An arginine on a β-strand of the ribonuclease P protein component from the Patescibacteria group lies between two aspartates of a 119-residue nanobody. Around it, the target offers aromatic rings and several lysines. Nothing here is measured at the bench: all structures and effects on binding are computed.

Target: MLPRLYRLKKKSDFNRLLKNGINSRYFNESLSIKFIGRIESQENSRFGFLVAKKYFKKATLRNKIRRKLRELIGQKLSLIKPGNDIVLIAKPGIENKKSIEIDKSLKIILEQAMLFKTQTK

Starting nanobody: QVQLVESGGGLVQAGGSLRLSCAASGIVSSIDIMGWYRQAPGKERELVAGIDTGNGSTYYADSVKGRFTISRDNAKNTVYLQMNSLKPEDTAVYYCAAENLSEDYEEYWGQGTQVTVSS

Modelled complex:
């Protein structure tokens, strides 16, 4: 479960990110990502999920995909950098992937985007 | 609104090289990502490589890292896939794809080009 504090809630924030996302488009076979840094970088990152009606016709399917993505992000919150607004975009075909496959894709895309916290060696 | 035309496929011996091209036309300003997928007989289509048309970020499937290189000619709205050290396992139909990551997410596909790698 992804706590509400970590959810990108306002439509204006979604639209700003989708229109103006900076330094921030990465992708793989299941997901694409856009993100933008906030001025107050110490606040929690916020997550939105785009699941397009054109490719996912049933509302129940779209909600299932969103719930899965929220669950997987929720498991990684302590590892993710603060201070970003982030939209994950579900690509057609994700509905046929097992949770472990979606989790692998999510880890890869967050790593490519440098959204994981730096680890001290 | 976007048309994609692939070229460069063919027959090559293992260890050889091919260069695929994909030219985009139409409303090309809407394209955020371009890339290559492949589909072998009896298998699902898989993403091979992709490139962000804005910032140049790239993605490669593990099976092709170090052997394949995606690049883009911004002036021509064309992406290339340089395929080196080809293996029989790379035999597939290769499809160019383009994505618009707007509110209404769109994807566009080429017709595909056959790549056959003989041992």
């Amino acid at each position: 479960m992804l706590p509400r504090l970590y959810r990108l809630k306002k439509k204006s924030d979604f639209n700003r990110l989708l229109k103006n996302g900076i330094n921030s488009r990465y992708f793989n076979e299941s997901l694409s990502i856009k993100f933008i840094g906030r001025i107050e970088s110490q606040e929690n990152s916020r997550f939105g999920f785009l699941v397009a009606k054109k490719y996912f016709k049933k509302a129940t399917l779209r909600n299932k995909i969103r719930r899965k993505l929220r669950e997987l992000i929720g498991q990684k919150l302590s590892l993710i950098k603060p201070g970003n607004d982030i939209v994950l975009i579900a690509k057609p075909g994700i509905e046929n992937k097992k949770s472990i496959e979606i989790d692998k894709s999510l880890k890869i895309i967050l790593e490519q985007a440098m959204l994981f916290k730096t680890q001290t060696k | 609104q976007v048309q994609l035309v692939e070229s460069g496929g063919g027959l090559v011996q293992a260890g050889g090289s091919l260069r695929l091209s994909c030219a985009a036309s139409g409303i090309v300003s809407s394209i955020d990502i371009m890339g290559w997928y492949r589909q072998a007989p009896g298998k699902e289509r898989e993403l091979v490589a992709g490139i962000d048309t804005g910032n140049g970020s790239t993605y490669y499937a593990d099976s092709v890292k170090g052997r394949f290189t995606i690049s883009r000619d911004n002036a021509k709205n064309t992406v290339y896939l340089q395929m080196n050290s080809l293996k029989p396992e790379d035999t597939a139909v290769y499809y160019c794809a383009a994505e618009n990551l707007s509110e209404d997410y769109e994807e566009y596909w080429g017709q595909g080009t056959q790549v056959t790698v003989s041992s």

Numbering runs sequentially along each chain, not by an antibody scheme. The arginine is target R25, and it forms salt bridges with binder D32 and D52. The binder's CDR1 and CDR2 cover target R25 to N28, while CDR3 reaches across to target K54, Y55, I89, K91 and P92. Each step edits the current lead, initially this starting design.

Step 1 makes Y59D in CDR2 and E107T in CDR3, and the design ranks worse. In the lead, Y59 rests on target F27 and N28, while E107 lies against target Y55 and P92 and makes a backbone hydrogen bond to Y55. The variant cannot be placed reliably, so its contacts are unknown. Both replacements are shorter and may cover less surface.

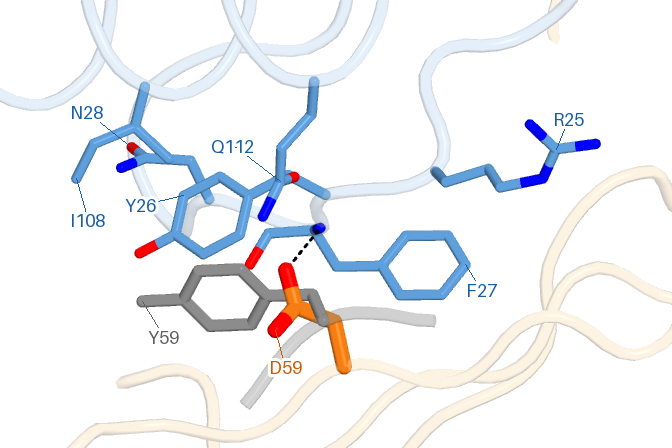
Y59D near target Y26, F27 and N28, with the old side chain gray, the new one orange and target residues blue. Here and below, any dashes link polar atoms that lie close in one sampled model; the text counts only contacts that most of the models share.

Step 2 pairs I33M in CDR1 with G54I in CDR2, giving what is probably a poorer predicted binder. I33 sits against target F27, and G54 only grazes target R25. No dependable binding geometry emerges. Methionine's flexibility or isoleucine's bulk in the loop could be responsible.

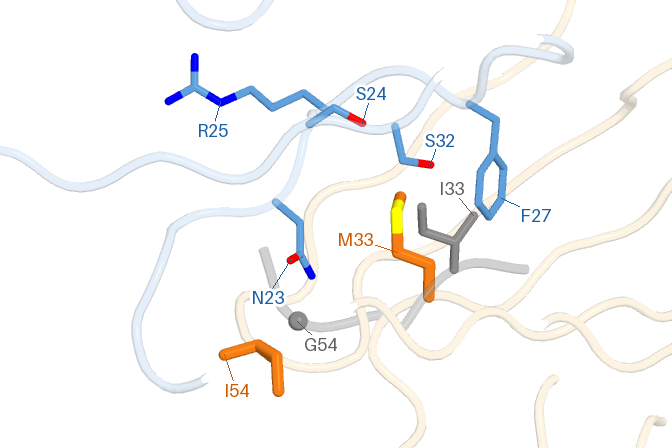
I33M and G54I beside target S24, R25 and F27.

With G50E in CDR2 and L101I in CDR3, step 3 lowers predicted affinity. G50 lies just within reach of target F27, and L101 nestles among target R25, S32, K34 and I89. The variant's placement is uncertain. Glutamate may crowd the ring, or isoleucine's branch near the backbone may fit less well.

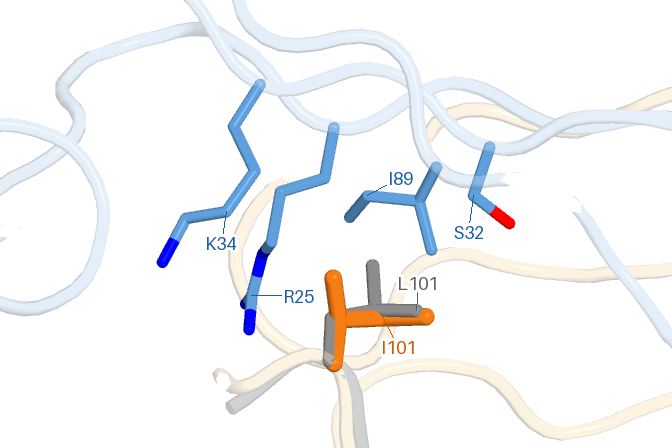
L101I overlaid on the lead's structure, among target R25, S32, K34 and I89.

Step 4 tries D52V alone in CDR2, and the modelled interaction gets weaker. D52 both touches target R25 and pairs with its charge. The new complex is too uncertain to read, but valine cannot form a salt bridge, which is a likely cause.

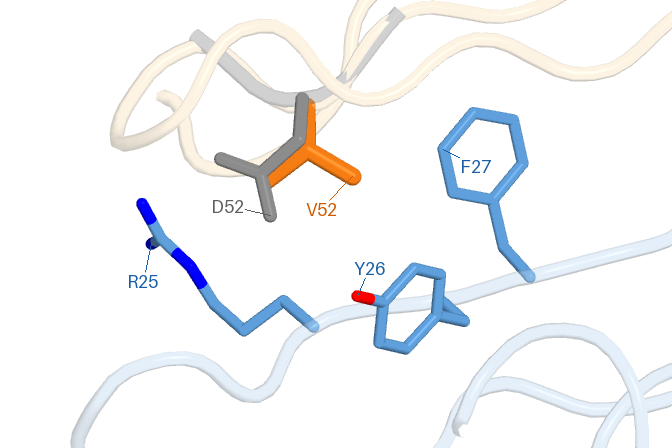
D52V overlaid on the lead's structure, near target R25, Y26 and F27.

Step 5 is Y105K in CDR3, and predicted affinity falls. The tyrosine lies against target Y55 and I89, and the lysine variant finds no convincing position. I infer that this patch prefers a broad ring to a thin, positive chain, especially with target K91 nearby.

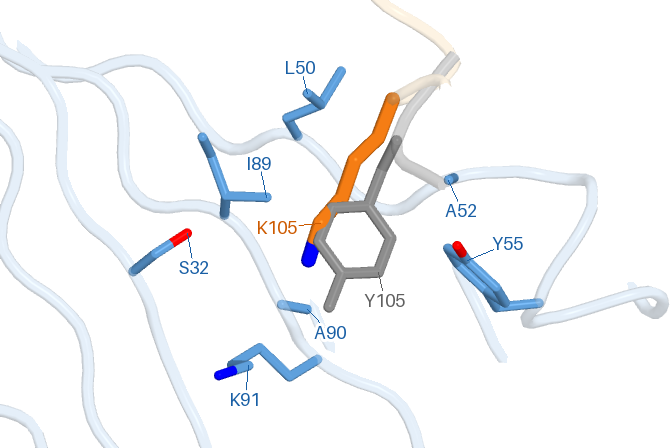
Y105K with target Y55, I89 and K91.

D52Y, in step 6, ranks worse. The salt bridge to target R25 is no longer possible, and the variant yields no trustworthy contacts. Aromatic rings can stack on arginine, but tyrosine apparently does not make up for the charge here.

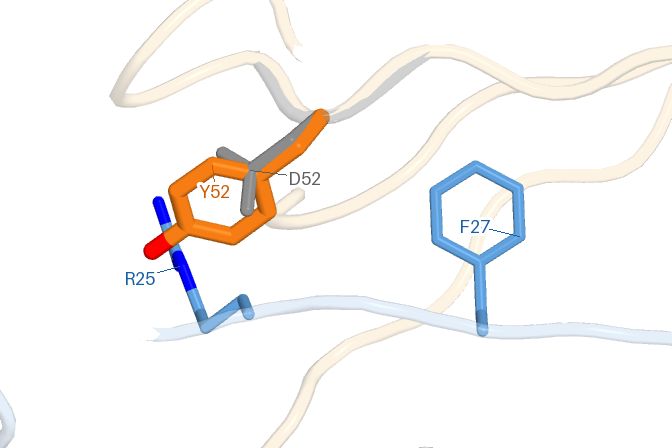
D52Y overlaid on the lead's structure, beside target R25 and F27.

Step 7 combines L101Y and E103D in CDR3, and predicted affinity is lower. Tyrosine may be too large for leucine's niche by target S32, K34 and I89. E103, which skims target N15, L18 and L50, becomes shorter but stays acidic. With no reliable complex, neither edit can be singled out.

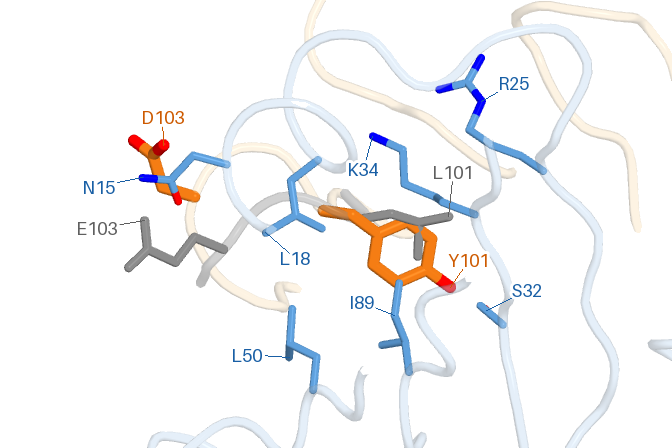
L101Y and E103D overlaid on the lead's structure, near target L18, S32, K34, L50 and I89.

Step 8 brings D32S in CDR1 and N55S in CDR2, and the result is a poorer predicted binder. D32 forms a salt bridge with target R25, whereas binder N55 only brushes target N23 to R25. The variant's orientation is unresolved. Losing the acid is a plausible cause, though shortening N55 may also matter.

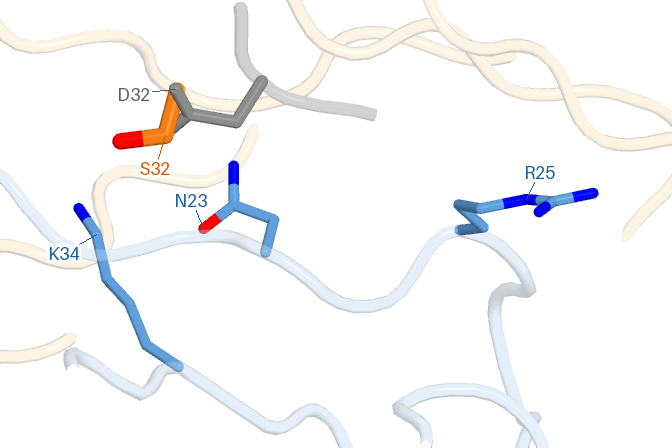
D32S near target N23, R25 and K34.

Step 9 makes S30I in CDR1 and E103G in CDR3, and predicted affinity rises sharply. Position 30 has no consistent contact with the target before or after. G103 still skims target L18 and L50 but no longer reaches N15. These contacts do not explain so large a gain. Removing a charge beside two leucines might help, as might altered loop shapes, but neither edit is tested alone. Both pass into the new lead.

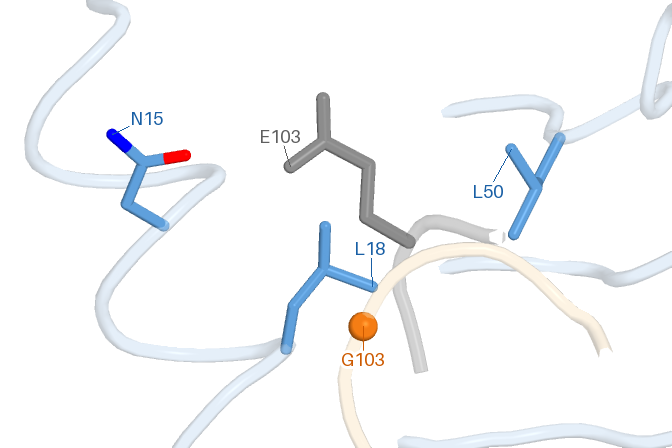
E103G beside target N15, L18 and L50.

In step 10, E107L strengthens the modelled interaction. Leucine keeps glutamate's contacts with target Y55 and P92, along with the backbone hydrogen bond to Y55. A nonpolar side chain probably suits these two rings better than a charged one. Elsewhere, binder E44 now meets target N96, and binder N55 gains a hydrogen bond to the backbone of target R25. L107 is carried forward.

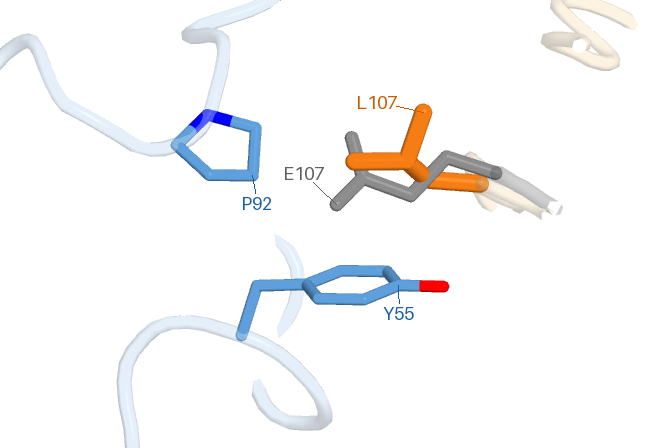
E107L against target Y55 and P92.

Step 11 tests Y59R, which ranks far worse. Arginine still lies against target F27 and N28, yet binder N55 loses its hold on target I22 and its hydrogen bonds to the backbones of I22 and R25. This suggests that the tyrosine helps seat CDR2 as a whole. Added positive charge may also be unwelcome on so basic a target.

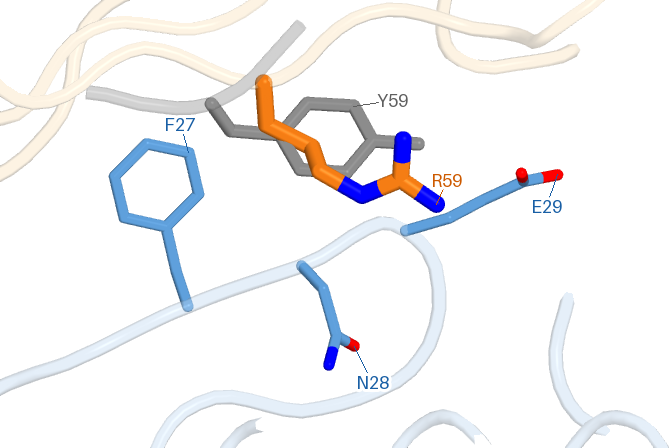
Y59R with target F27, N28 and E29.

Step 12 introduces D52N and S57N in CDR2, and the modelled interaction gets much weaker. N52 touches target R25 and hydrogen bonds to its backbone, but the salt bridge is gone. Where S57 rested on target Y26, N57 only grazes Y26 and F27. Binder N55 again loses its links to target I22 and R25.

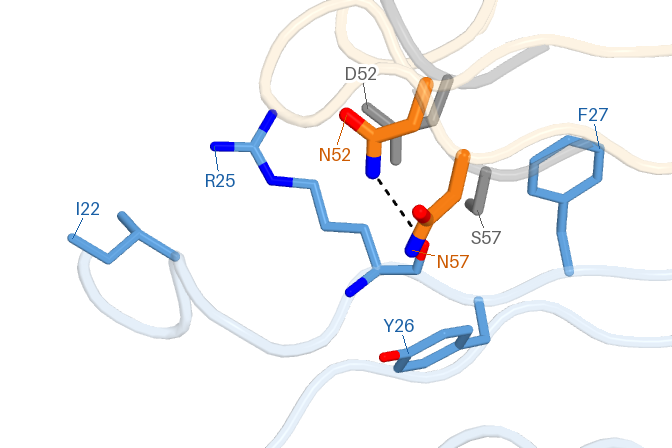
D52N and S57N near target I22, R25, Y26 and F27.

Step 13 joins I33L with S57N and yields a better predicted binder. L33 stays against target F27. N57 keeps the contact with target Y26 and adds a hydrogen bond to the backbone of R25, plausibly thanks to the amide's longer reach. Binder E44 leaves target N96, and binder N55 sits less snugly on target I22. Credit cannot be divided, but since S57N is tolerated here, D52N becomes the likelier cause of the drop in step 12. The current lead takes on L33 and N57.

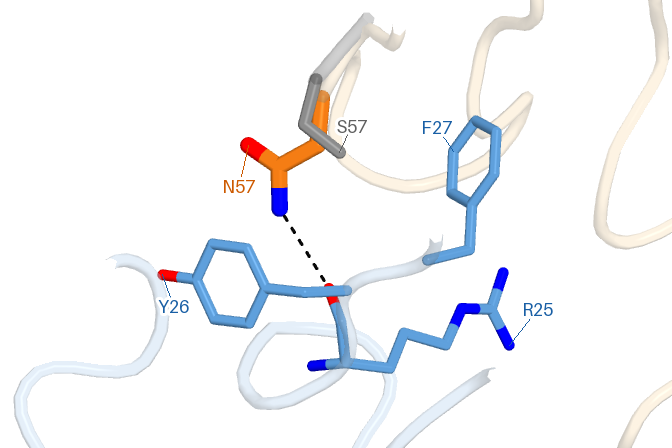
S57N along target R25, Y26 and F27.

Predicted affinity falls in step 14, with E106T in CDR3. Glutamate forms a salt bridge with target K54, whereas threonine scarcely reaches K54 and Y55. Binder N55 also loses its hydrogen bond to the backbone of target R25. Threonine seems too short to engage the lysine well.

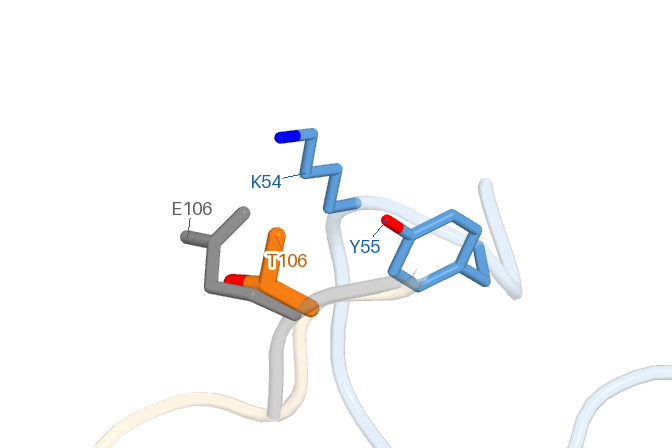
E106T beside target K54 and Y55.

Step 15 makes T58I in CDR2 and E106Y, and the ranking is essentially unchanged. Position 58 loses its faint contact with target F27. Y106 lies along target K54 in place of the salt bridge, and binder L101 gains contact with target R25. A ring against the lysine may substitute for the charge pair, although T58I clouds the comparison. Neither edit is kept.

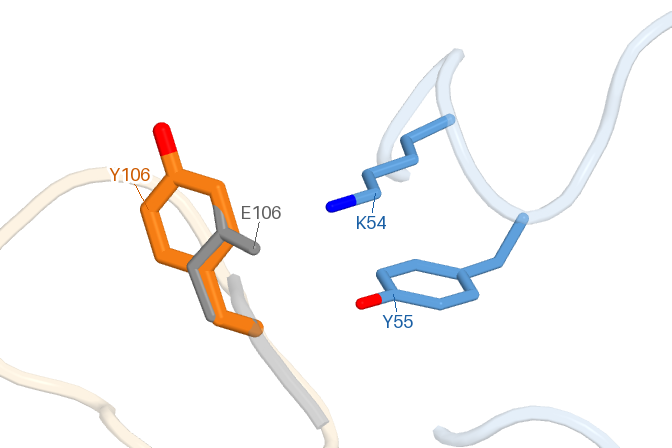
E106Y beside target K54 and Y55.

Step 16 couples I51F with D52Y in CDR2, and predicted affinity is far lower. I51 only brushes target F27, while D52 supplies a salt bridge to target R25. The variant cannot be positioned with confidence. D52Y already ranked worse alone on the starting design, and a second ring may add crowding.

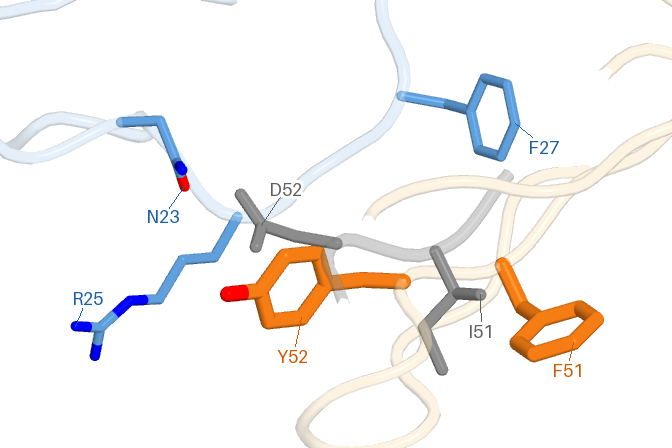
I51F and D52Y near target N23, R25 and F27.

The best design overall comes from step 13 and carries S30I, I33L, S57N, E103G and E107L. It ranks far better than the start, though its predicted interface is only moderately confident.

Final nanobody: QVQLVESGGGLVQAGGSLRLSCAASGIVSIIDLMGWYRQAPGKERELVAGIDTGNGNTYYADSVKGRFTISRDNAKNTVYLQMNSLKPEDTAVYYCAAENLSGDYELYWGQGTQVTVSS

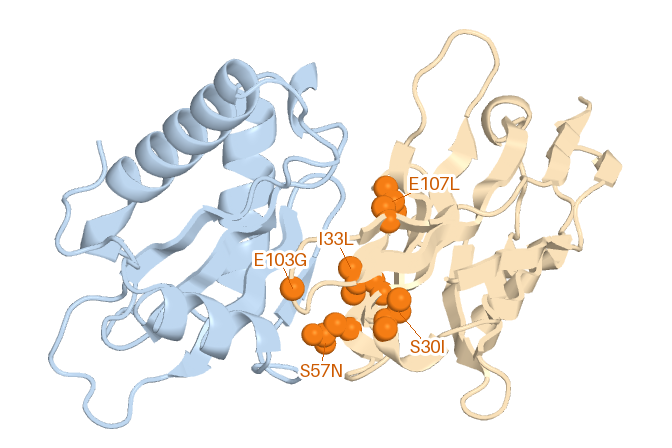
The final complex, with the target pale blue, the binder pale orange and side chains that differ from the start as orange spheres.

Against this target, the predictions favor acids around R25. Binder D52 has the clearest support, since every variant replacing it ranks worse, and D32 probably helps. Asparagines at binder 55 and 57 hydrogen bond to the neighbouring target backbone, while L33 and Y59 cover target F27.

In CDR3, the predictions favor tyrosine at 105 and leucine at 107 against target Y55 and P92. Leucine at 101 appears to suit target S32 and I89, and glycine at 103 is supported only together with I30. Target K54 seems to want a side chain long enough to reach it from binder 106, either glutamate or possibly tyrosine. Binder E99 and D62 pair with target K91 and K104, though neither is tested. The edits to avoid, on these predictions, are neutralizing position 52, shortening 106 to threonine, and replacing the tyrosines at 59 or 105 with positive side chains.